The starting design was a 78-residue minibinder modelled with its first and third helices against the archaeal large ribosomal subunit protein uL30. Nothing here was measured; every structure and outcome was a computed prediction.

Target sequence: MPTVAVVRVRGHSRINHKVVETMEMLRLFRPNHCVLLPVNDCNKGMLQMVKDFVTWGEVSHETIARLLFHRGEVVGGDRLTDAFVKENSTYTSILSLAKAVEKGEAKLSDVKGLKPVLRMHPPRTGYKGAKLQFANGGALGYRGAAMETLVDKMLPKSQEAK

Starting binder: MKLLSEFDNPDEIIDKAYDFIYKVVDEEMLDEGGFEYFLNEHQEKYGVRFTDEEIEEFREFWDMQRGDALIYLAWKNR

Structure prediction before any mutation:
């Protein structure tokens, strides 16, 4: 079962009650929050309900690992580490967790004390067309593999490329 | 105090800045004092002096986050 990253783009302006309830079920309480969702029928329905406020697409385990490494947060506010994953789950590292999440075999909640929501940097260069669907040149809705690019813009630039 | 470009770990300092802004918004310090608190504490903690451009980027993010938090609170309290 593939996993998508879901990023909330729009806030509470001009939002109806059903969309707010669905966002809360997805734990997407604020703009620029990100969750990792397995794609099942229930989650597909919720994404359709909120499609005008979020964007989503498939992400590799390498990107999931980068998300967890840079933006993963434990209860108490500390950054997620490999040691924390090893001590608080059946996984040995952030990478091993990321591989299982990619396959839909794990959730972030499987790590005791890991916050299930990733609070991202704003994307470099902003969202393009924050009120338009991705298919129409905007930022909203399903973006498939292009999600990798958006997530990269919402993480620190790599200083470790060499 | 140093400029961000003079640090070996500028990305870590920026990464922690966004964590701090999210914390200020979560604690509902949604007035101008909230941004000033973030800025003063963060600059003091790391010995960094952010440029006007860097401060404006943080302010744009903070303004968006606090503005939406206020809309939500007004919406919820109807």

On helix 1, binder D15, D19 and D26 formed salt bridges with target arginines (R71, R79 and R119 among them), while binder Y18 and Y22 lay along the target stretch from R119 to P122. On helix 3, binder F61 rested on target P122, binder M64, Q65 and D68 gathered around target P31, and binder D68, I71 and Y72 met target H12. Binder W75 reached target H17 and V20.

The first replacement, K23→F, sharply lowered predicted affinity. The helix 1 lysine had only grazed target R119, and the mutant could not be docked reliably. So small a contact did not explain the loss.

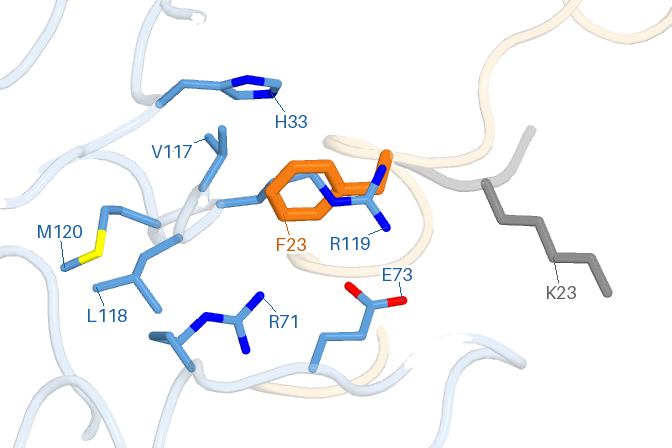
Binder K23→F near target H33, R71 and R119, with the old side chain gray, the new one orange and target residues blue. Throughout, dashed lines are the polar contacts of just the one model drawn; some don't hold up in repeat predictions, and the text doesn't count them.

Modeling suggested that, upon M64→Y + D68→N, the binder lost much of its affinity. Both original residues had touched target P31, and binder D68 had hydrogen-bonded to the backbone and side chain of target H12. No dependable pose remained, and either added bulk or lost charge could have been responsible.

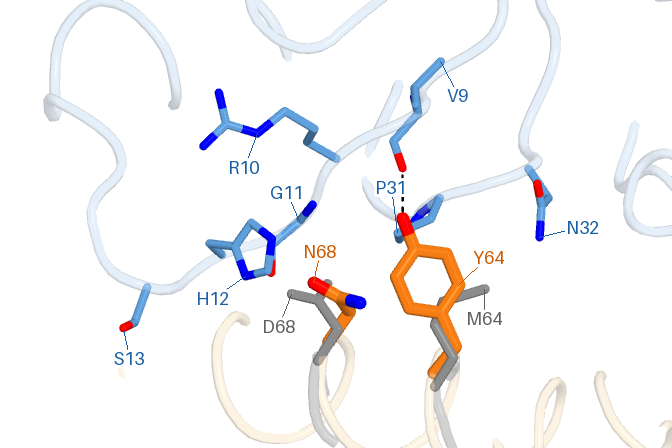
Binder M64→Y + D68→N beside target G11, H12 and P31.

D11→A was expected to improve binding. Alanine kept this helix 1 position against target P156, while binder I14 gained contact with target H121 and binder D15 gained packing and a hydrogen bond with target H70. A methyl group probably suited the nonpolar proline ring better than a carboxylate did. This mutant became the parent sequence.

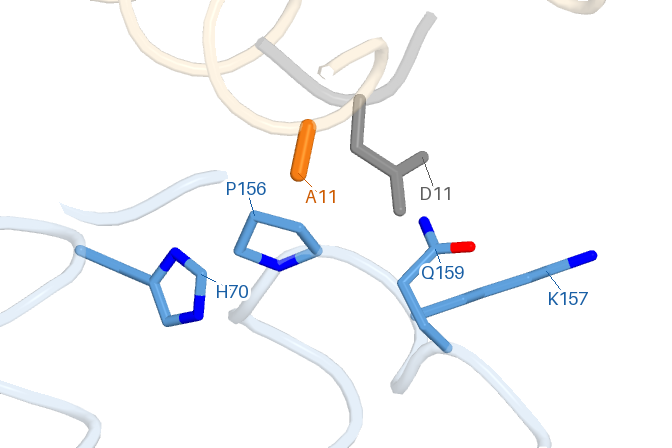
Binder D11→A with target H70, P156 and Q159.

The K16→R + Y18→V + Y22→W + D68→A mutant was predicted to bind far worse, with no convincing placement. Binder Y18 had covered target H121 and P122, binder Y22 had hydrogen-bonded to the target M120 backbone, and binder D68 had held target H12. Binder K16 had been marginal. With both helices altered, no single cause could be assigned.

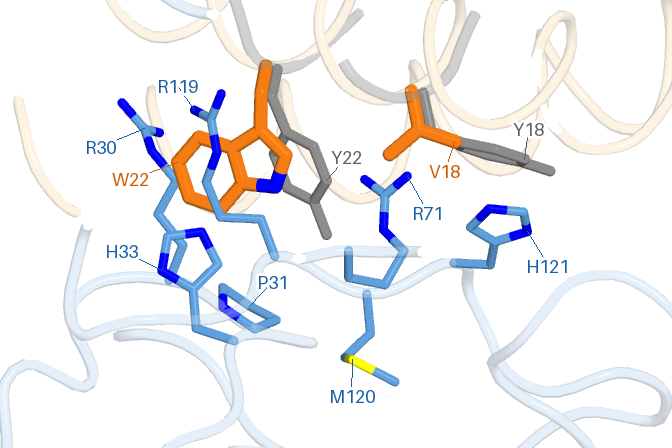
Binder Y18→V and Y22→W near target H33, R119, M120 and H121.

According to the model, A11→L + Y22→F + D26→V + Q65→R likely diminished binding greatly. The mutant, whose pose was uncertain, lacked the tyrosine hydroxyl near target M120 and the carboxylate that had paired with target R30 and R119. It also carried larger side chains at the positions facing target P156 and P31. Any of these could have contributed.

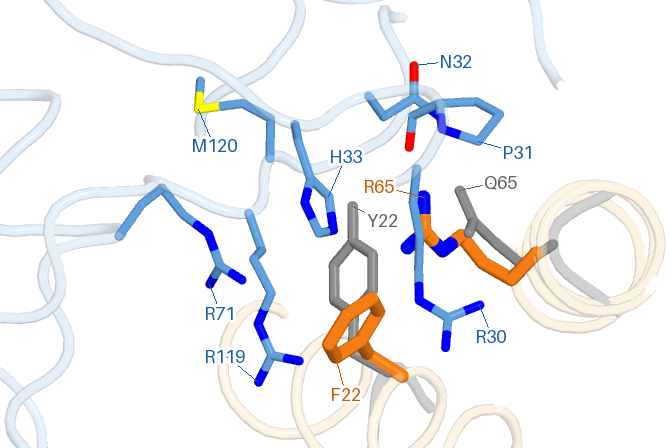
Binder Y22→F and Q65→R with target R30, P31, R119 and M120.

The D15→V + Y18→W + A69→M + Y72→F mutant's computed grip was much looser than the parent's, and no trustworthy complex emerged. Valine could not reproduce binder D15's salt bridge to target R71 or its hydrogen bonds to target H70 and H121. That was a plausible cause, although the rings facing target P122 and H12 changed too, as did an alanine skimming target R30.

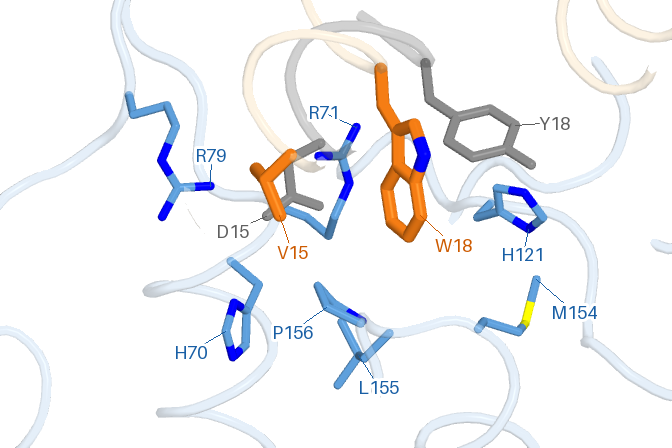
Binder D15→V and Y18→W beside target H70, R71 and H121.

The effect of Y18→F was to lower predicted affinity. Phenylalanine still lay against target H121 and P122, but binder A11 lost target P156, binder I14 lost target H121, and binder D15 lost its hydrogen bond to target H70. The hydroxyl may therefore have helped seat helix 1, despite having no identified target partner.

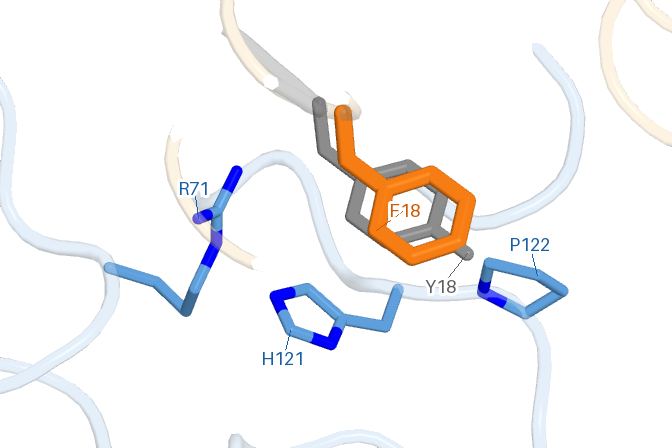
Binder Y18→F with target R71, H121 and P122.

Modeling indicated that, with K16→Q, the binder lost a great deal of affinity. Lysine and glutamine both merely brushed target R79, so the local contacts offered no explanation. Elsewhere, binder I14 came away from target H121 and binder D15 from target H70, suggesting an indirect effect on helix 1.

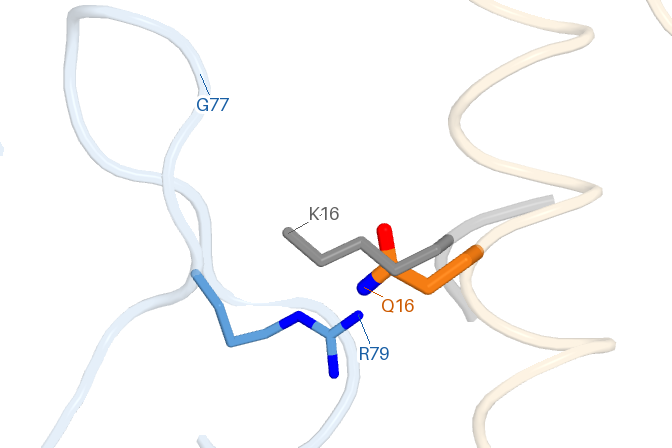
Binder K16→Q near target G77 and R79.

Q65→Y + I71→A + L73→E + W75→Y was expected to strengthen binding. Binder Y65 kept the hydrogen bond to the target P31 backbone and added packing against target R30 and P31. Where binder W75 had touched only target V20 in the parent, tyrosine contacted target I15, H17 and V20 and hydrogen-bonded to that histidine. Binder A71 still met target H12 and S13, and position 73 had no lasting contact before or after.

The two tyrosines, each offering a ring and a polar tip, were plausible sources of the gain, but neither was tested alone. Helix 1 gave up some packing on target H70 and H121, while binder D19 was no longer close to the like charge of target E73. All four replacements were carried forward.

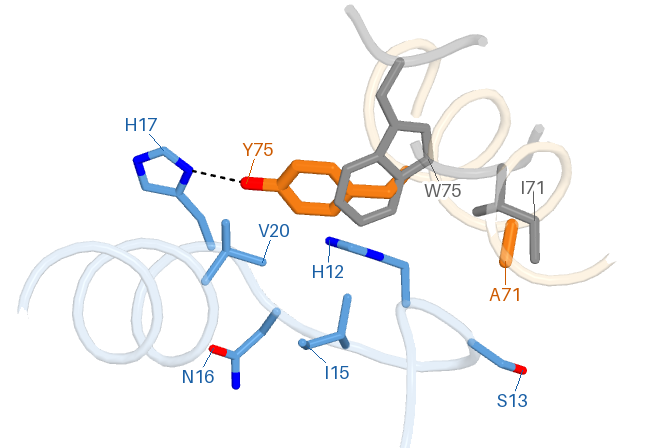
Binder I71→A and W75→Y with target H12, S13, I15, H17 and V20.

As for D15→L + Y65→E + D68→S + Y75→T, it bound far worse in the model and found no reliable pose. It removed the aspartates paired with target R71 and R30, along with the rings lying on target P31 and H17. Losses of charge pairing and packing could not be separated.

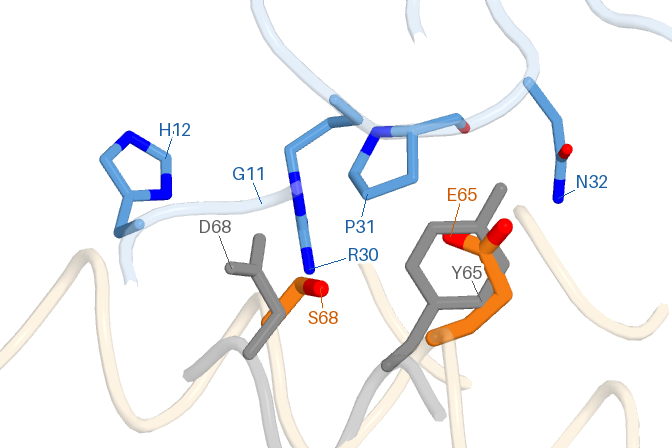
Binder Y65→E and D68→S near target H12, R30 and P31.

By the model's account, V25→A + G67→A likely enhanced binding. Binder position 25 only grazed target R30 with either side chain, and position 67 made no persistent contact. Elsewhere, binder P10 reached target Q159, binder I14 regained target H121, and binder Y65 added a backbone hydrogen bond with target R30, while packing on target G11 and S13 was lost. Alanine favors helices more than valine or glycine does, so steadier helices were one possible reason. Both replacements entered the parent sequence.

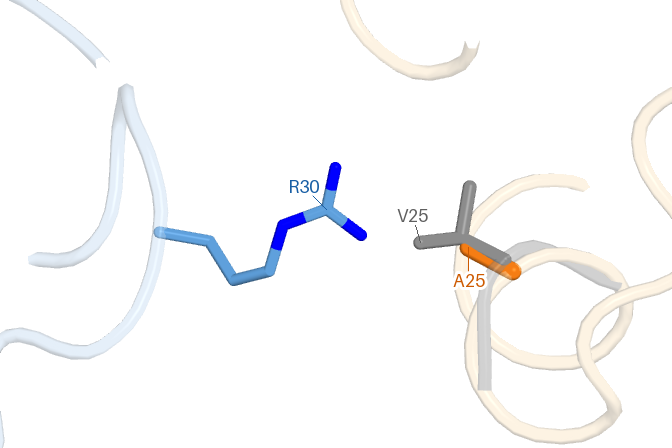
Binder V25→A beside target R30.

With D15→W + E56→Q + Y65→Q + A71→I, the predicted hold on the target was far looser, and the pose was unresolved. Binder positions 65 and 71 returned to their starting residues, and E56 had made no steady contact. Losing the carboxylate at target R71 or the ring at target R30 and P31 could have mattered.

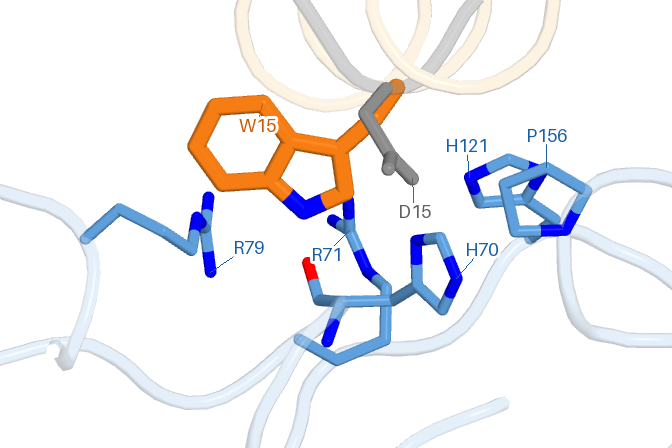
Binder D15→W with target H70, R71, H121 and P156.

D68→N + Y72→E cut the computed affinity steeply, leaving no credible docking. Asparagine could not keep binder D68's salt bridge with target R30, and glutamate replaced a ring that had leaned on target H12. Either change might have unsettled helix 3.

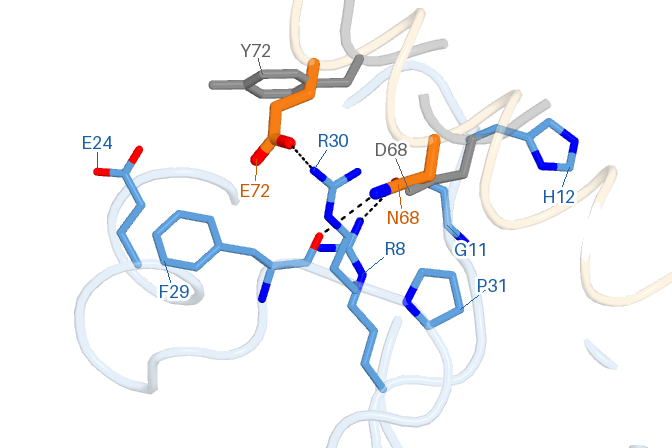
Binder D68→N + Y72→E near target H12, R30 and P31.

Modeling suggested a large loss of affinity upon F61→I. The phenylalanine had rested on target P122, and the mutant could not be placed with confidence. Aromatic rings pack well against proline, and the shorter, branched isoleucine probably could not supply the same surface.

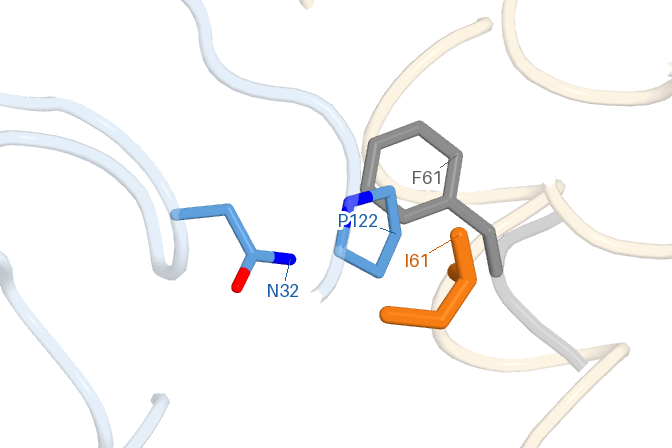
Binder F61→I beside target N32 and P122.

D68→V was expected to weaken binding severely, and it yielded no settled pose. Valine offered neither a charge for target R30 nor side-chain hydrogen bonds for target H12. This lone replacement suggested that the aspartate mattered in itself, consistent with every combination that had removed it.

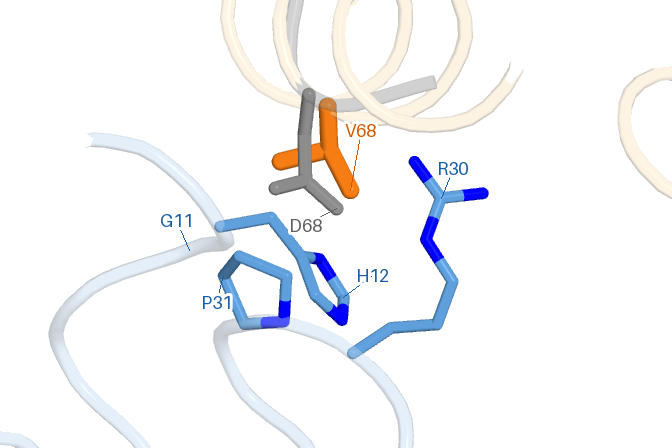
Binder D68→V with target G11, H12, R30 and P31.

The D15→W + A25→V mutant was modelled as binding much worse, with no dependable placement. Tryptophan put a bulky neutral ring where aspartate had linked target H70, R71 and H121. That seemed likelier to matter than restoring the peripheral valine, though the pair did not separate the two.

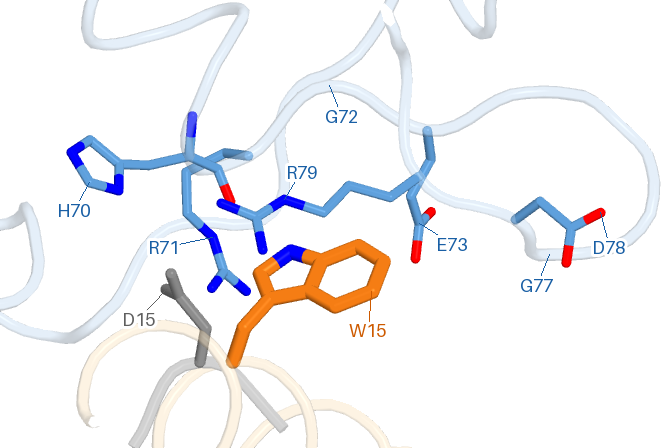
Binder D15→W near target H70, R71 and R79.

From the model's results, D15→Y likely diminished binding by a wide margin. No reliable complex was found. The salt bridge to target R71 was no longer possible, and the ring may also have been too large for the space by target H70 and H121.

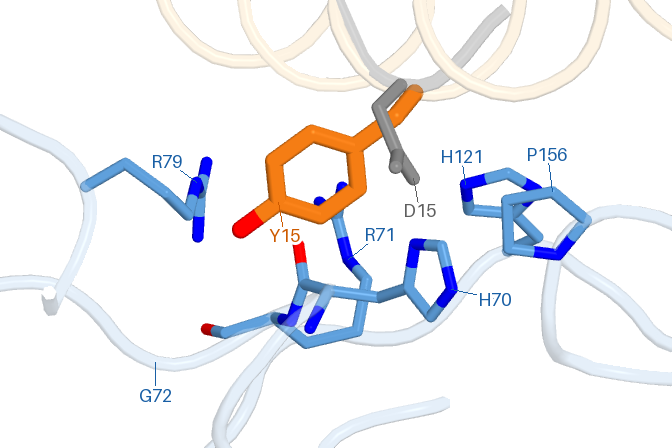
Binder D15→Y beside target H70, R71 and H121.

The D15→S mutant's predicted grip was looser than the parent's. Serine kept the hydrogen bond to target H121 but lost the contacts with target H70, R71 and P156. The penalty was milder than with tyrosine, suggesting that a small polar residue did part of the job and a carboxylate did more.

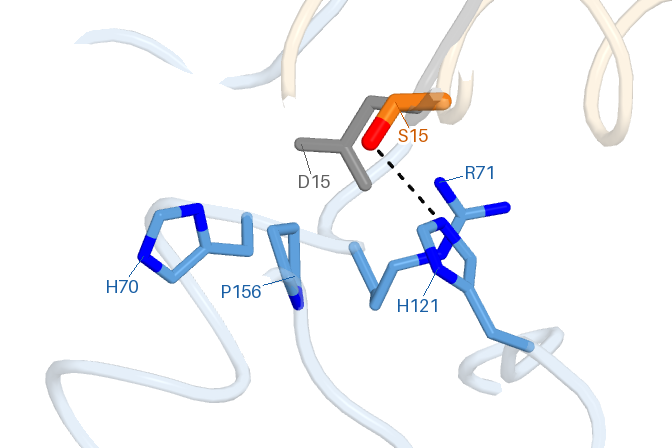
Binder D15→S with target H70, R71, H121 and P156.

A11→R greatly lowered predicted affinity. Arginine still touched target P156 and also reached target H70, but binder D15 lost its hydrogen bond to that histidine and its packing on the proline, and binder P10 left target Q159. The long side chain apparently gained contact at its neighbors' expense.

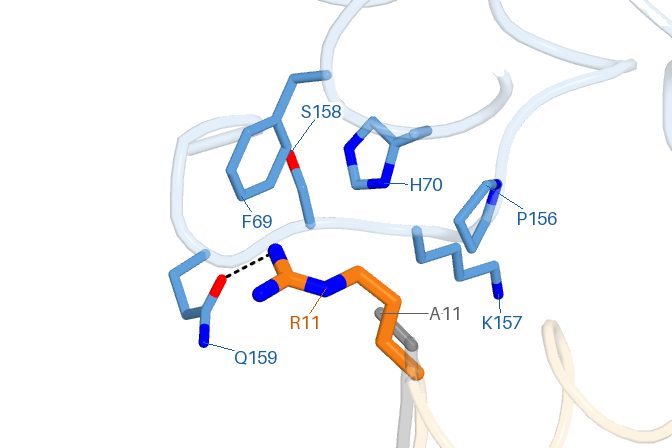
Binder A11→R near target H70, P156 and Q159.

The best design carried D11→A + V25→A + Q65→Y + G67→A + I71→A + L73→E + W75→Y. It had a confidently modelled interface and was predicted to bind far better than the starting design.

Final binder: MKLLSEFDNPAEIIDKAYDFIYKVADEEMLDEGGFEYFLNEHQEKYGVRFTDEEIEEFREFWDMYRADALAYEAYKNR

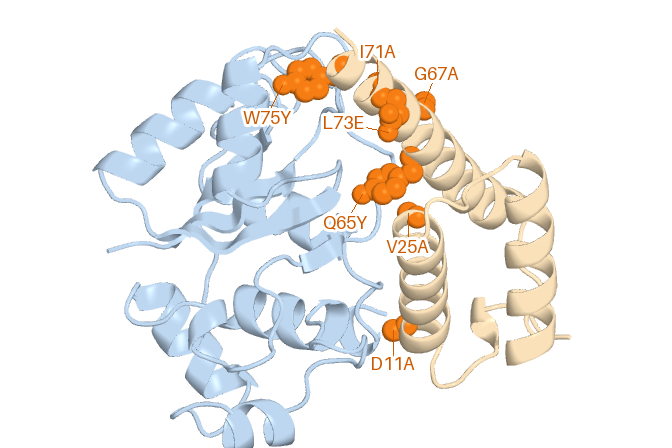
The whole final complex, with the target pale blue, the binder pale orange and side chains that differ from the start as orange spheres.

Overall, the predictions favored two helices presenting aspartates to the target's arginines and histidines, and aromatic rings to its prolines. Single replacements supported binder D15 at target H70, R71 and H121, and binder D68 at target H12 and R30. They also supported binder Y18 and F61 at target P122, and a small alanine at binder position 11 against target P156. Binder D19, Y22 and D26 kept their polar contacts in the final design but were never tested alone. Tyrosines at binder positions 65 and 75, facing target P31 and H17, and alanines at 25 and 67 were favored only as parts of groups.

The predictions argued against neutral or bulky residues at binder positions 15 and 68, a long or charged residue at 11, and removal of the hydroxyl at 18 or the ring at 61. They also favored keeping binder K16 and K23, where replacements were costly even though the lysines hardly met the target.